# Side-chain replacements in a minibinder against an SMI1/KNR4 family protein

This site on an SMI1/KNR4 family protein from Streptomycetaceae mixes acidic side chains and polar loops with tryptophan, methionine and proline surfaces. A binder has to cover the nonpolar patches while leaving the charges paired or solvated.

Target sequence: MAASAITGVGPGAEPSTALPRVLIGGDGMMGIMKSLAVAGLRIVEGWTAPDGLLPPTVTSQAPSVPSEDGRVEAMLDFLDPQLHEKANADWYRLSVEGGLFSGTDCRFLIALHPGQDRLARWHCVELQSEWDIMGKGADGLLGSAPYRPEFSMLSLDGNVLCFATTWEHAISTSVLKAPHRSQVLREWAEDLTDGTMDDMGDPDEAPLSLAARRWLDRL

Starting binder, 87 residues: MILRIKMPSRKKAWKIKRKLRKLFLENGYALSGHKGKLNADLKPLTDEKGEFILEVTIYDEKGELIPLDSQEKKIKEILEKIKEVVK

In silico complex, binder last:
Amino acid sequence: MAASAITGVGPGAEPSTALPRVLIGGDGMMGIMKSLAVAGLRIVEGWTAPDGLLPPTVTSQAPSVPSEDGRVEAMLDFLDPQLHEKANADWYRLSVEGGLFSGTDCRFLIALHPGQDRLARWHCVELQSEWDIMGKGADGLLGSAPYRPEFSMLSLDGNVLCFATTWEHAISTSVLKAPHRSQVLREWAEDLTDGTMDDMGDPDEAPLSLAARRWLDRL
Amino acid sequence: MILRIKMPSRKKAWKIKRKLRKLFLENGYALSGHKGKLNADLKPLTDEKGEFILEVTIYDEKGELIPLDSQEKKIKEILEKIKEVVK
Repeated sequence: MAASAITGVGPGAEPSTALPRVLIGGDGMMGIMKSLAVAGLRIVEGWTAPDGLLPPTVTSQAPSVPSEDGRVEAMLDFLDPQLHEKANADWYRLSVEGGLFSGTDCRFLIALHPGQDRLARWHCVELQSEWDIMGKGADGLLGSAPYRPEFSMLSLDGNVLCFATTWEHAISTSVLKAPHRSQVLREWAEDLTDGTMDDMGDPDEAPLSLAARRWLDRL
Repeated sequence: MILRIKMPSRKKAWKIKRKLRKLFLENGYALSGHKGKLNADLKPLTDEKGEFILEVTIYDEKGELIPLDSQEKKIKEILEKIKEVVK
């Protein structure tokens, strides 16, 4: 299934336009794997998040981190005649220079939503020899359309955050080292510890409030 | 369509997002990176001036922005009401 990985579940609640044909449960992982493979990403099975890892929901505020806090940004105007080449090149350059992954170990984490009502979860992936993060990736799970990226990526050790967002006239791709030092992210994580967002989490995982507390305390 | 609504705090933006998420899902929009005929993204952000905002983007299956006047009357009215309620 190429369009989405997870659907909402509920008796008699199946809106025809909000829930396209998708796989449910374990079959949803197959749809995710196929969509990512088109972008050149392979799911690394068996990976589990260590306690105290940056929760994906905290990264939603990454685009609000100011440049003086160490965010390195590449901005590409939609009118740039080399947008397609530069978008992928900027992502790769920032990722390697920032340490999202290395030439000898091309694994990293991506944040994906298991369902439309659910908070994001980390998935470990490996970058393949042929890839297209900003085109085919953004057309799938990493954005809203080709070259309209929206994603968060994290190094396996949690020390490098790479993220992209689409603004009205431009793409922003950024790297932030040591996200645990970001005041913006720490303040948001503190807000999340009050538990008001916990009901949107996966029932099989620790509540977001606890995960946020663990990340804040580990530092 | 891209709508930016000023919010009094980061937390308020997220609370409004939760209410809007439910409304959009009930009215047939795909959310959270899932793709359908009608799609919405709801982003609580801090803008370049340091103001807290909720950014609402509505787009079709090709990623093209959809004008507000093409939406269901109910959605249009609720979005306008949320702008009035948030000060």

All structures and binding changes here are computed predictions, with no laboratory measurement behind them. Each step modifies the template, the best design so far, and is compared with it. Replacements are always in the binder.

## Step 1: lysine 11 to tyrosine, leucine 45 to valine

Lys11, in the first helix, lies against target Asp191 and forms a salt bridge with Asp194. Leu45, in the second strand, meets target Pro63 and Trp167. The pair of replacements is predicted to destabilize the complex and is dropped. The binder can no longer be placed reliably; the lost charge or the shorter nonpolar side chain could be responsible.

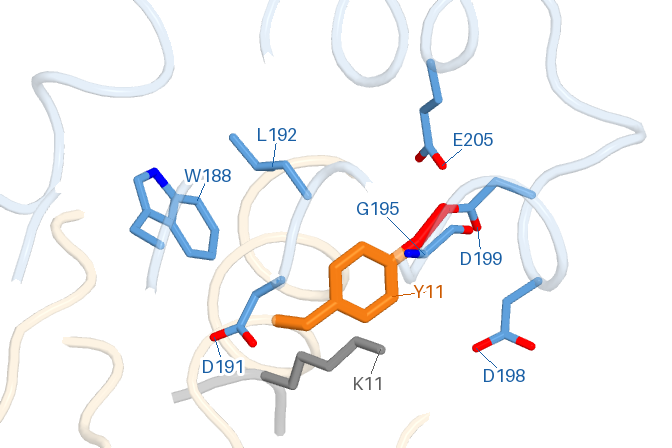
Lysine 11 to tyrosine, with the old side chain gray, the new one orange and target residues, including Trp188 and Asp191, blue. These views use one predicted model apiece and draw its polar contacts as dashes; a bond that most other predictions lack is treated as absent in the text.

## Step 2: leucine 31 to proline, histidine 34 to serine

Both loop residues touch target Gln116, Leu31 through a backbone hydrogen bond. The replacements are predicted to be tolerated, and the template stays. Pro31 has no steady contact and Ser34 grazes target Ser144, but the binder shifts and its Thr46 gains a hydrogen bond to target Gln61, perhaps compensating.

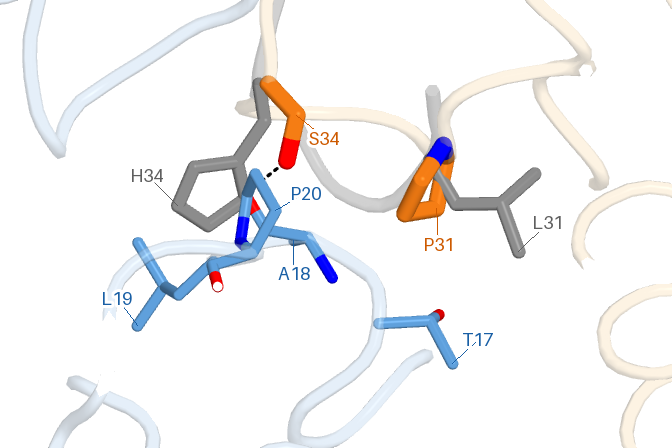
Leucine 31 to proline and histidine 34 to serine near target Thr17 to Pro20, with the old binder laid onto the new pose.

## Step 3: isoleucine 2 to histidine, lysine 11 to aspartate

Ile2, in the first strand, rests on target Glu168, and Lys11 pairs with target Asp194. The result is a predicted loss, so neither replacement is kept. The new pose is uncertain, but aspartate would plausibly repel the acids that lysine attracts.

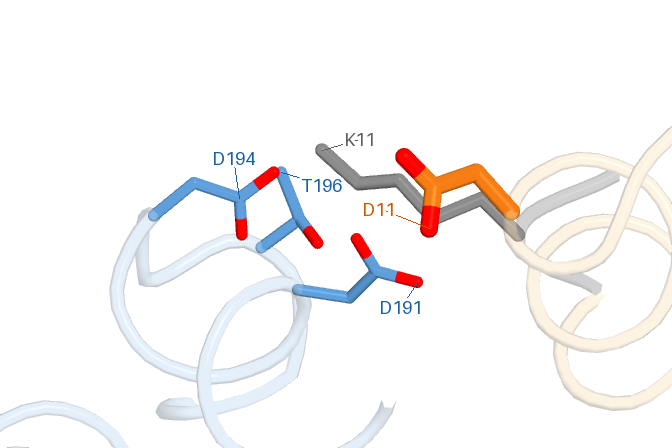
Lysine 11 to aspartate, overlaid on the earlier pose beside target Asp191, Asp194 and Thr196.

## Step 4: serine 32 to aspartate, lysine 43 to alanine

Loop residue Ser32 hydrogen-bonds to the backbone of target Gln116. Lys43, in the second strand, pairs with target Glu150 and hydrogen-bonds to Thr165. The modelled interaction gets weaker, and the template stands. No dependable pose emerges. Both replacements make the binder more negative, which probably suits this acidic site poorly.

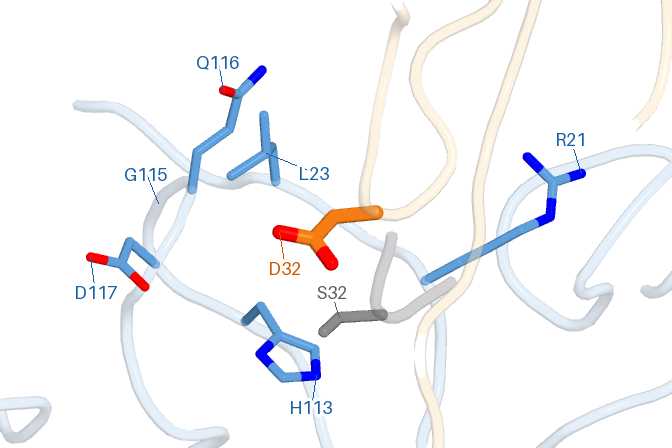
Serine 32 to aspartate, with target His113, Gln116 and Asp117.

## Step 5: lysine 43 to tyrosine, threonine 46 to leucine

Lys43 engages target Glu150 and Thr165, while the backbone of Thr46 bonds to target Ser64. The predicted effect is negative, and the variant is discarded. Its contacts cannot be read with confidence, though tyrosine cannot reproduce lysine's salt bridge.

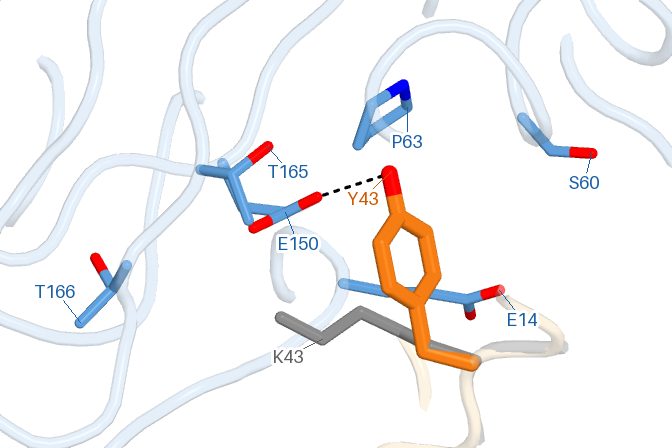
Lysine 43 to tyrosine, with target Glu150, Thr165 and Thr166.

## Step 6: isoleucine 2 to arginine, leucine 25 to glutamine

Ile2 touches target Glu168, and Leu25, in the first helix, touches target Gln116. Predicted binding is about the same, leaving the template in place. Arg2 sits near the like charge of target Arg148, and Gln25 only brushes target Gln116 and Asp117. Contacts gained and lost elsewhere as the binder shifts may cancel.

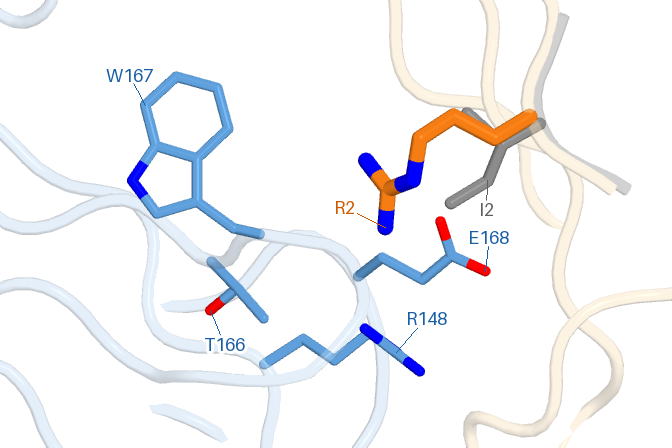
Isoleucine 2 to arginine, with target Arg148, Trp167 and Glu168.

## Step 7: lysine 11 to glutamate, leucine 31 to proline

Lys11 pairs with target Asp194, and the Leu31 backbone bonds to target Gln116. This combination is predicted to be damaging and is set aside. Its placement is unresolved. Since Pro31 is tolerated in step 2, the charge reversal is the likelier cause.

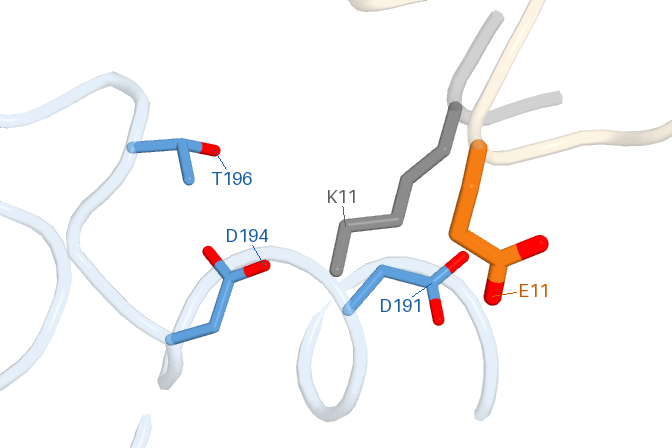
Lysine 11 to glutamate, overlaid on the earlier pose beside target Asp191, Asp194 and Thr196.

## Step 8: leucine 25 to phenylalanine, alanine 30 to serine

Leu25 lies against target Gln116, and loop residue Ala30 skims target Ala18 and Gln116. The predicted effect is neutral, and neither replacement is adopted. In a shifted pose both new residues only graze Gln116, so the larger ring seems to add no useful packing.

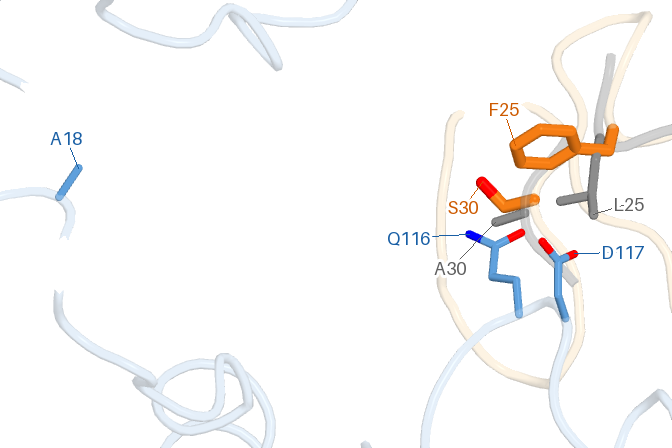
Leucine 25 to phenylalanine and alanine 30 to serine, with target Ala18, Gln116 and Asp117.

## Step 9: glycine 33 to threonine, lysine 43 to tyrosine

Loop residue Gly33 has no steady partner, whereas Lys43 holds target Glu150 and Thr165. A predicted loss leaves the template unchanged. As in step 5, the binder has no clear placement. The shared tyrosine is suspect, although threonine might also restrict the loop.

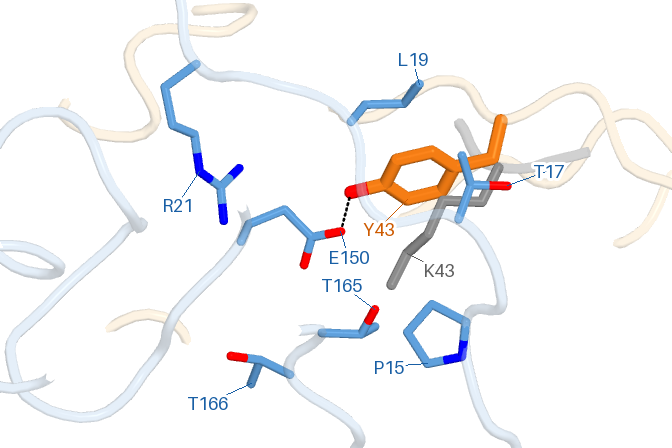
Lysine 43 to tyrosine, with target residues including Arg21, Glu150 and Thr165.

## Step 10: alanine 30 to serine, histidine 34 to serine

Ala30 lightly touches target Ala18 and Gln116, and His34 leans on Gln116. The modelled interaction is essentially unchanged, as is the template. Ser30 stays marginal, while Ser34 keeps the packing and adds a hydrogen bond to Gln116. That may be offset as binder Lys35 loses its bond to the backbone of target Asp139 and binder Leu45 leaves target Pro63.

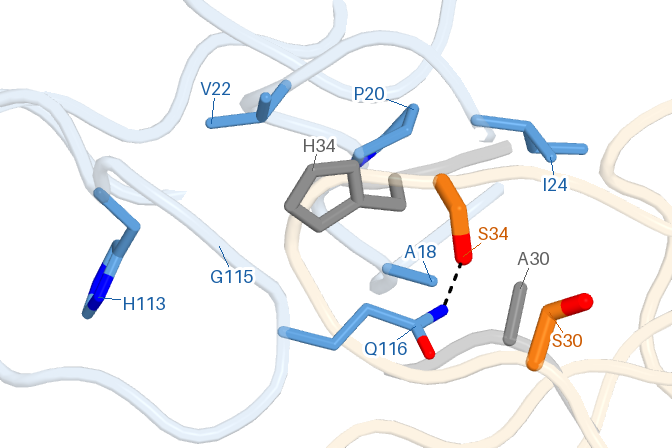
Alanine 30 to serine and histidine 34 to serine, with target Ala18, His113 and Gln116.

## Step 11: lysine 11 to glutamate, lysine 43 to arginine

These lysines pair with target Asp194 and Glu150, respectively. Replacing them is predicted to destabilize the complex, so both remain. No trustworthy pose results. Arginine preserves the charge, which points to Glu11, but its own effect is not isolated.

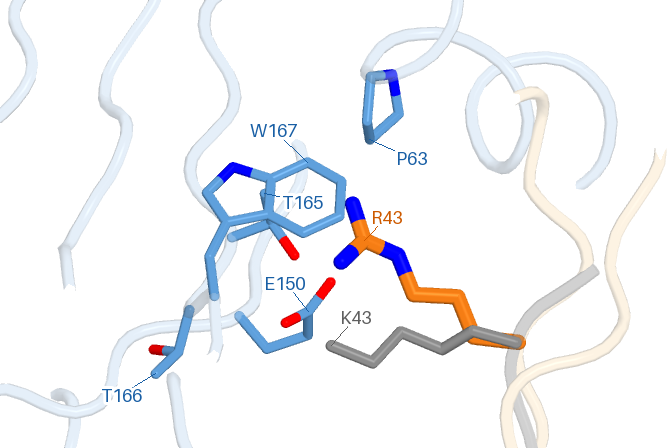
Lysine 43 to arginine, overlaid on the earlier pose beside target Glu150, Thr165 and Trp167.

## Step 12: leucine 45 to isoleucine, leucine 68 to aspartate

Leu45 covers target Pro63 and Trp167; loop residue Leu68 has no consistent contact. The pair is predicted to be tolerated but is not carried forward. Ile45 still reaches Trp167, which may suffice, and Asp68 finds no steady partner.

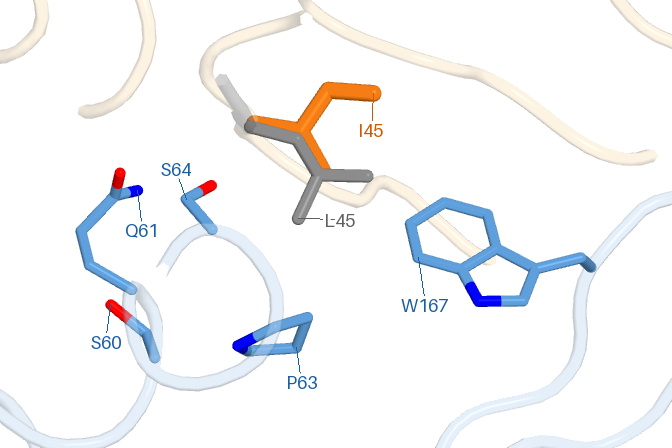
Leucine 45 to isoleucine, with target Pro63 and Trp167.

## Step 13: arginine 21 to glutamine, glycine 63 to tryptophan

Arg21, in the first helix, forms a salt bridge with target Asp117. Loop residue Gly63 skims target Ser144 and Ala145. The modelled interaction gets stronger, and this variant becomes the template.

Gln21 gives up the salt bridge and only brushes target Gln116 and Met200, while Trp63 lies on target Ala145 and Pro146. In the shifted pose, binder Tyr59 meets Ala145 and hydrogen-bonds to target Arg148, and binder Lys35 releases target Asp139. Better coverage around Ala145 may outweigh the lost charge pairs, but neither replacement can be credited alone.

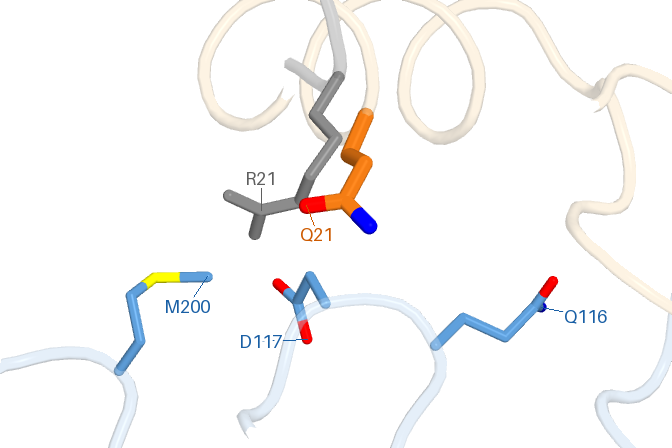
Arginine 21 to glutamine, with target Gln116, Asp117 and Met200.

## Step 14: asparagine 39 to leucine, tryptophan 63 to glycine

Asn39, in the second strand, makes no steady contact, and Trp63 covers target Ala145 and Pro146. The outcome is a large predicted gain. The template now carries Gln21 and Leu39, with Gly63 restored.

Leu39 settles against Ala145, and the Gly63 backbone hydrogen-bonds to target Arg148. The binder moves, bringing its Trp14, Gln21 and Ser32 against target Thr57, Asp117 and His113, respectively. Leucine plausibly takes over the nonpolar patch while glycine lets the loop approach closely.

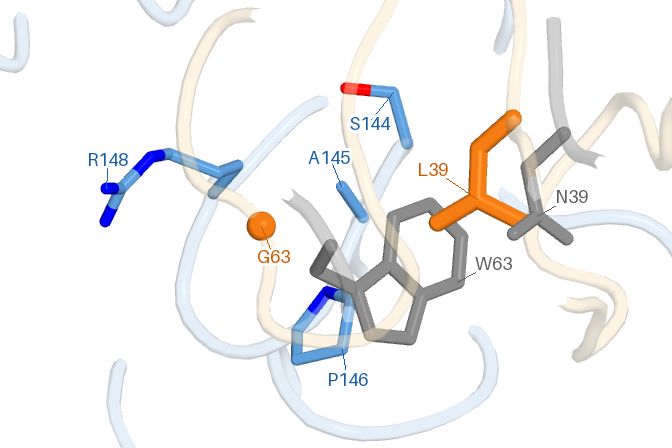
Asparagine 39 to leucine and tryptophan 63 to glycine, with target Ala145, Pro146 and Arg148.

## Step 15: leucine 39 to glutamine, glutamate 61 to leucine

Leu39 sits on target Ala145, and loop residue Glu61 grazes target Pro146. The predicted effect is strongly negative, and the template is retained. Gln39 still touches Ala145, Leu61 has no lasting contact, and binder Ser32 loses its hold on target Gln116. A polar amide probably suits alanine's methyl group less well than leucine does, though position 61 may contribute.

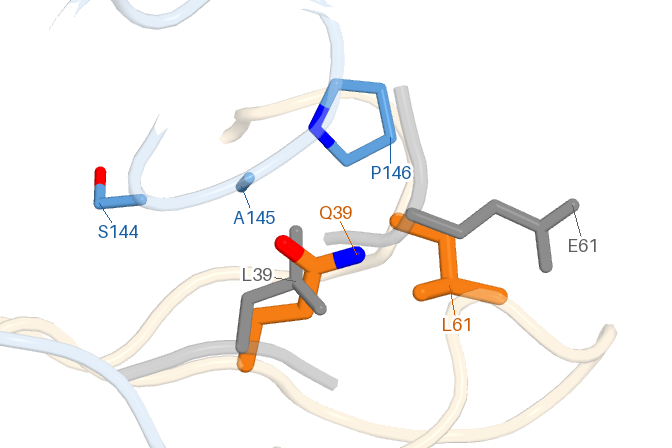
Leucine 39 to glutamine and glutamate 61 to leucine, with target Ser144, Ala145 and Pro146.

## Step 16: serine 32 to tryptophan, glycine 63 to phenylalanine

Ser32 touches target His113 and Gln116, bonding to the latter's backbone, and Gly63 bonds to target Arg148. A large predicted loss rules this pair out. Trp32 lies against target His113, Gly115 and Gln116, and Phe63 against target Pro146, but both hydrogen bonds vanish. Binder Gln21, Leu25 and His34 also lose packing, suggesting that the rings displace the binder.

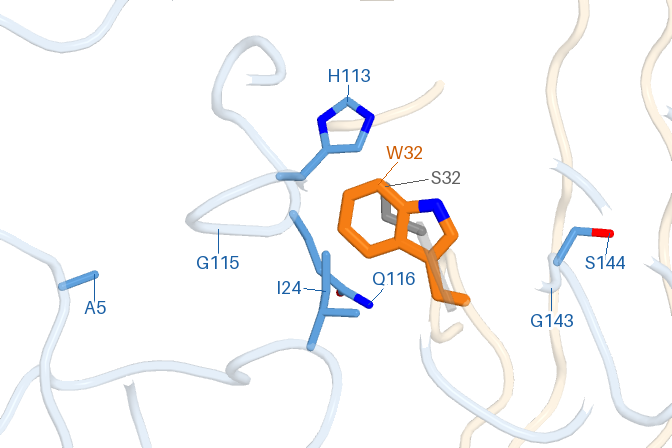
Serine 32 to tryptophan, with target His113, Gly115 and Gln116.

## Step 17: leucine 25 to isoleucine, aspartate 41 to serine

Leu25 contacts target Gln116 and Asp117. Asp41, in the second strand, rests on target Ser144, close to the like charge of target Glu150. The replacements are predicted to be advantageous, and both enter the template.

Ile25 keeps the same partners, and Ser41 only skims Ser144. As the pose adjusts, binder Lys11 gains contacts with target Thr196 and Met197, while binder Arg18 loses its salt bridge to target Asp199. Relief of charge repulsion is a likely explanation, although the two replacements are not tested separately.

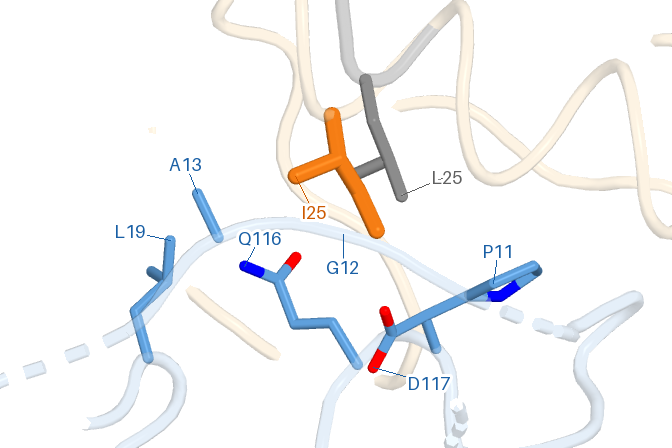
Leucine 25 to isoleucine, with target Gln116 and Asp117.

## The resulting design

The design from step 17 is the best overall, with a confidently modelled interface and a large predicted gain over the start. It carries arginine 21 to glutamine, leucine 25 to isoleucine, asparagine 39 to leucine and aspartate 41 to serine.

Final sequence: MILRIKMPSRKKAWKIKRKLQKLFIENGYALSGHKGKLLASLKPLTDEKGEFILEVTIYDEKGELIPLDSQEKKIKEILEKIKEVVK

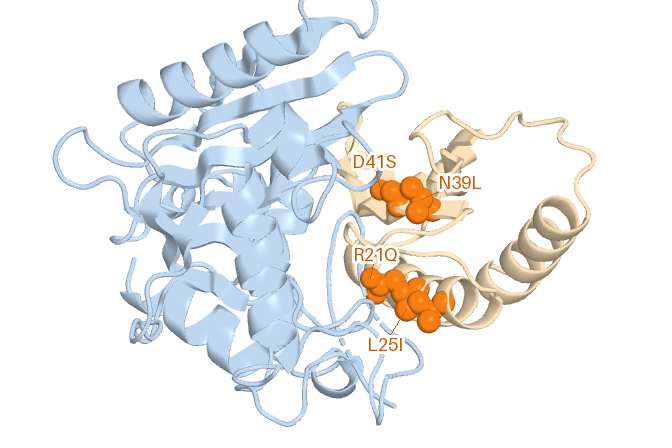
The final complex, with the target pale blue, the binder pale orange and side chains that differ from the start as orange spheres.

## What this target wants from a binder

The predictions favor a basic helix facing the target's acids. Binder Arg10 pairs with target Glu187 and Asp191, and binder Lys11 with target Asp194. Alongside them, binder Trp14, Lys15 and Arg18 cover target Trp188, Met197 and Met200.

On the binder's second strand, they favor aliphatic side chains at 39 and 45, against target Ala145 and Trp167, and probably a small neutral residue at 41. Lysine is preferred at 43, where it ends up hydrogen-bonded to target Thr165 and Thr166. The backbones of binder Pro44 and Thr46 anchor this strand to target Gln61 and Ser64. In the binder's loops, small residues appear to suit 32, 33 and 63, which meet target His113, Gly143 and Arg148.

The predictions argue against replacing binder Lys11 or Lys43, placing acids opposite the target's acids, making position 39 polar, or putting aromatic rings at both 32 and 63. Because every step changes two residues, each single-position preference remains an inference.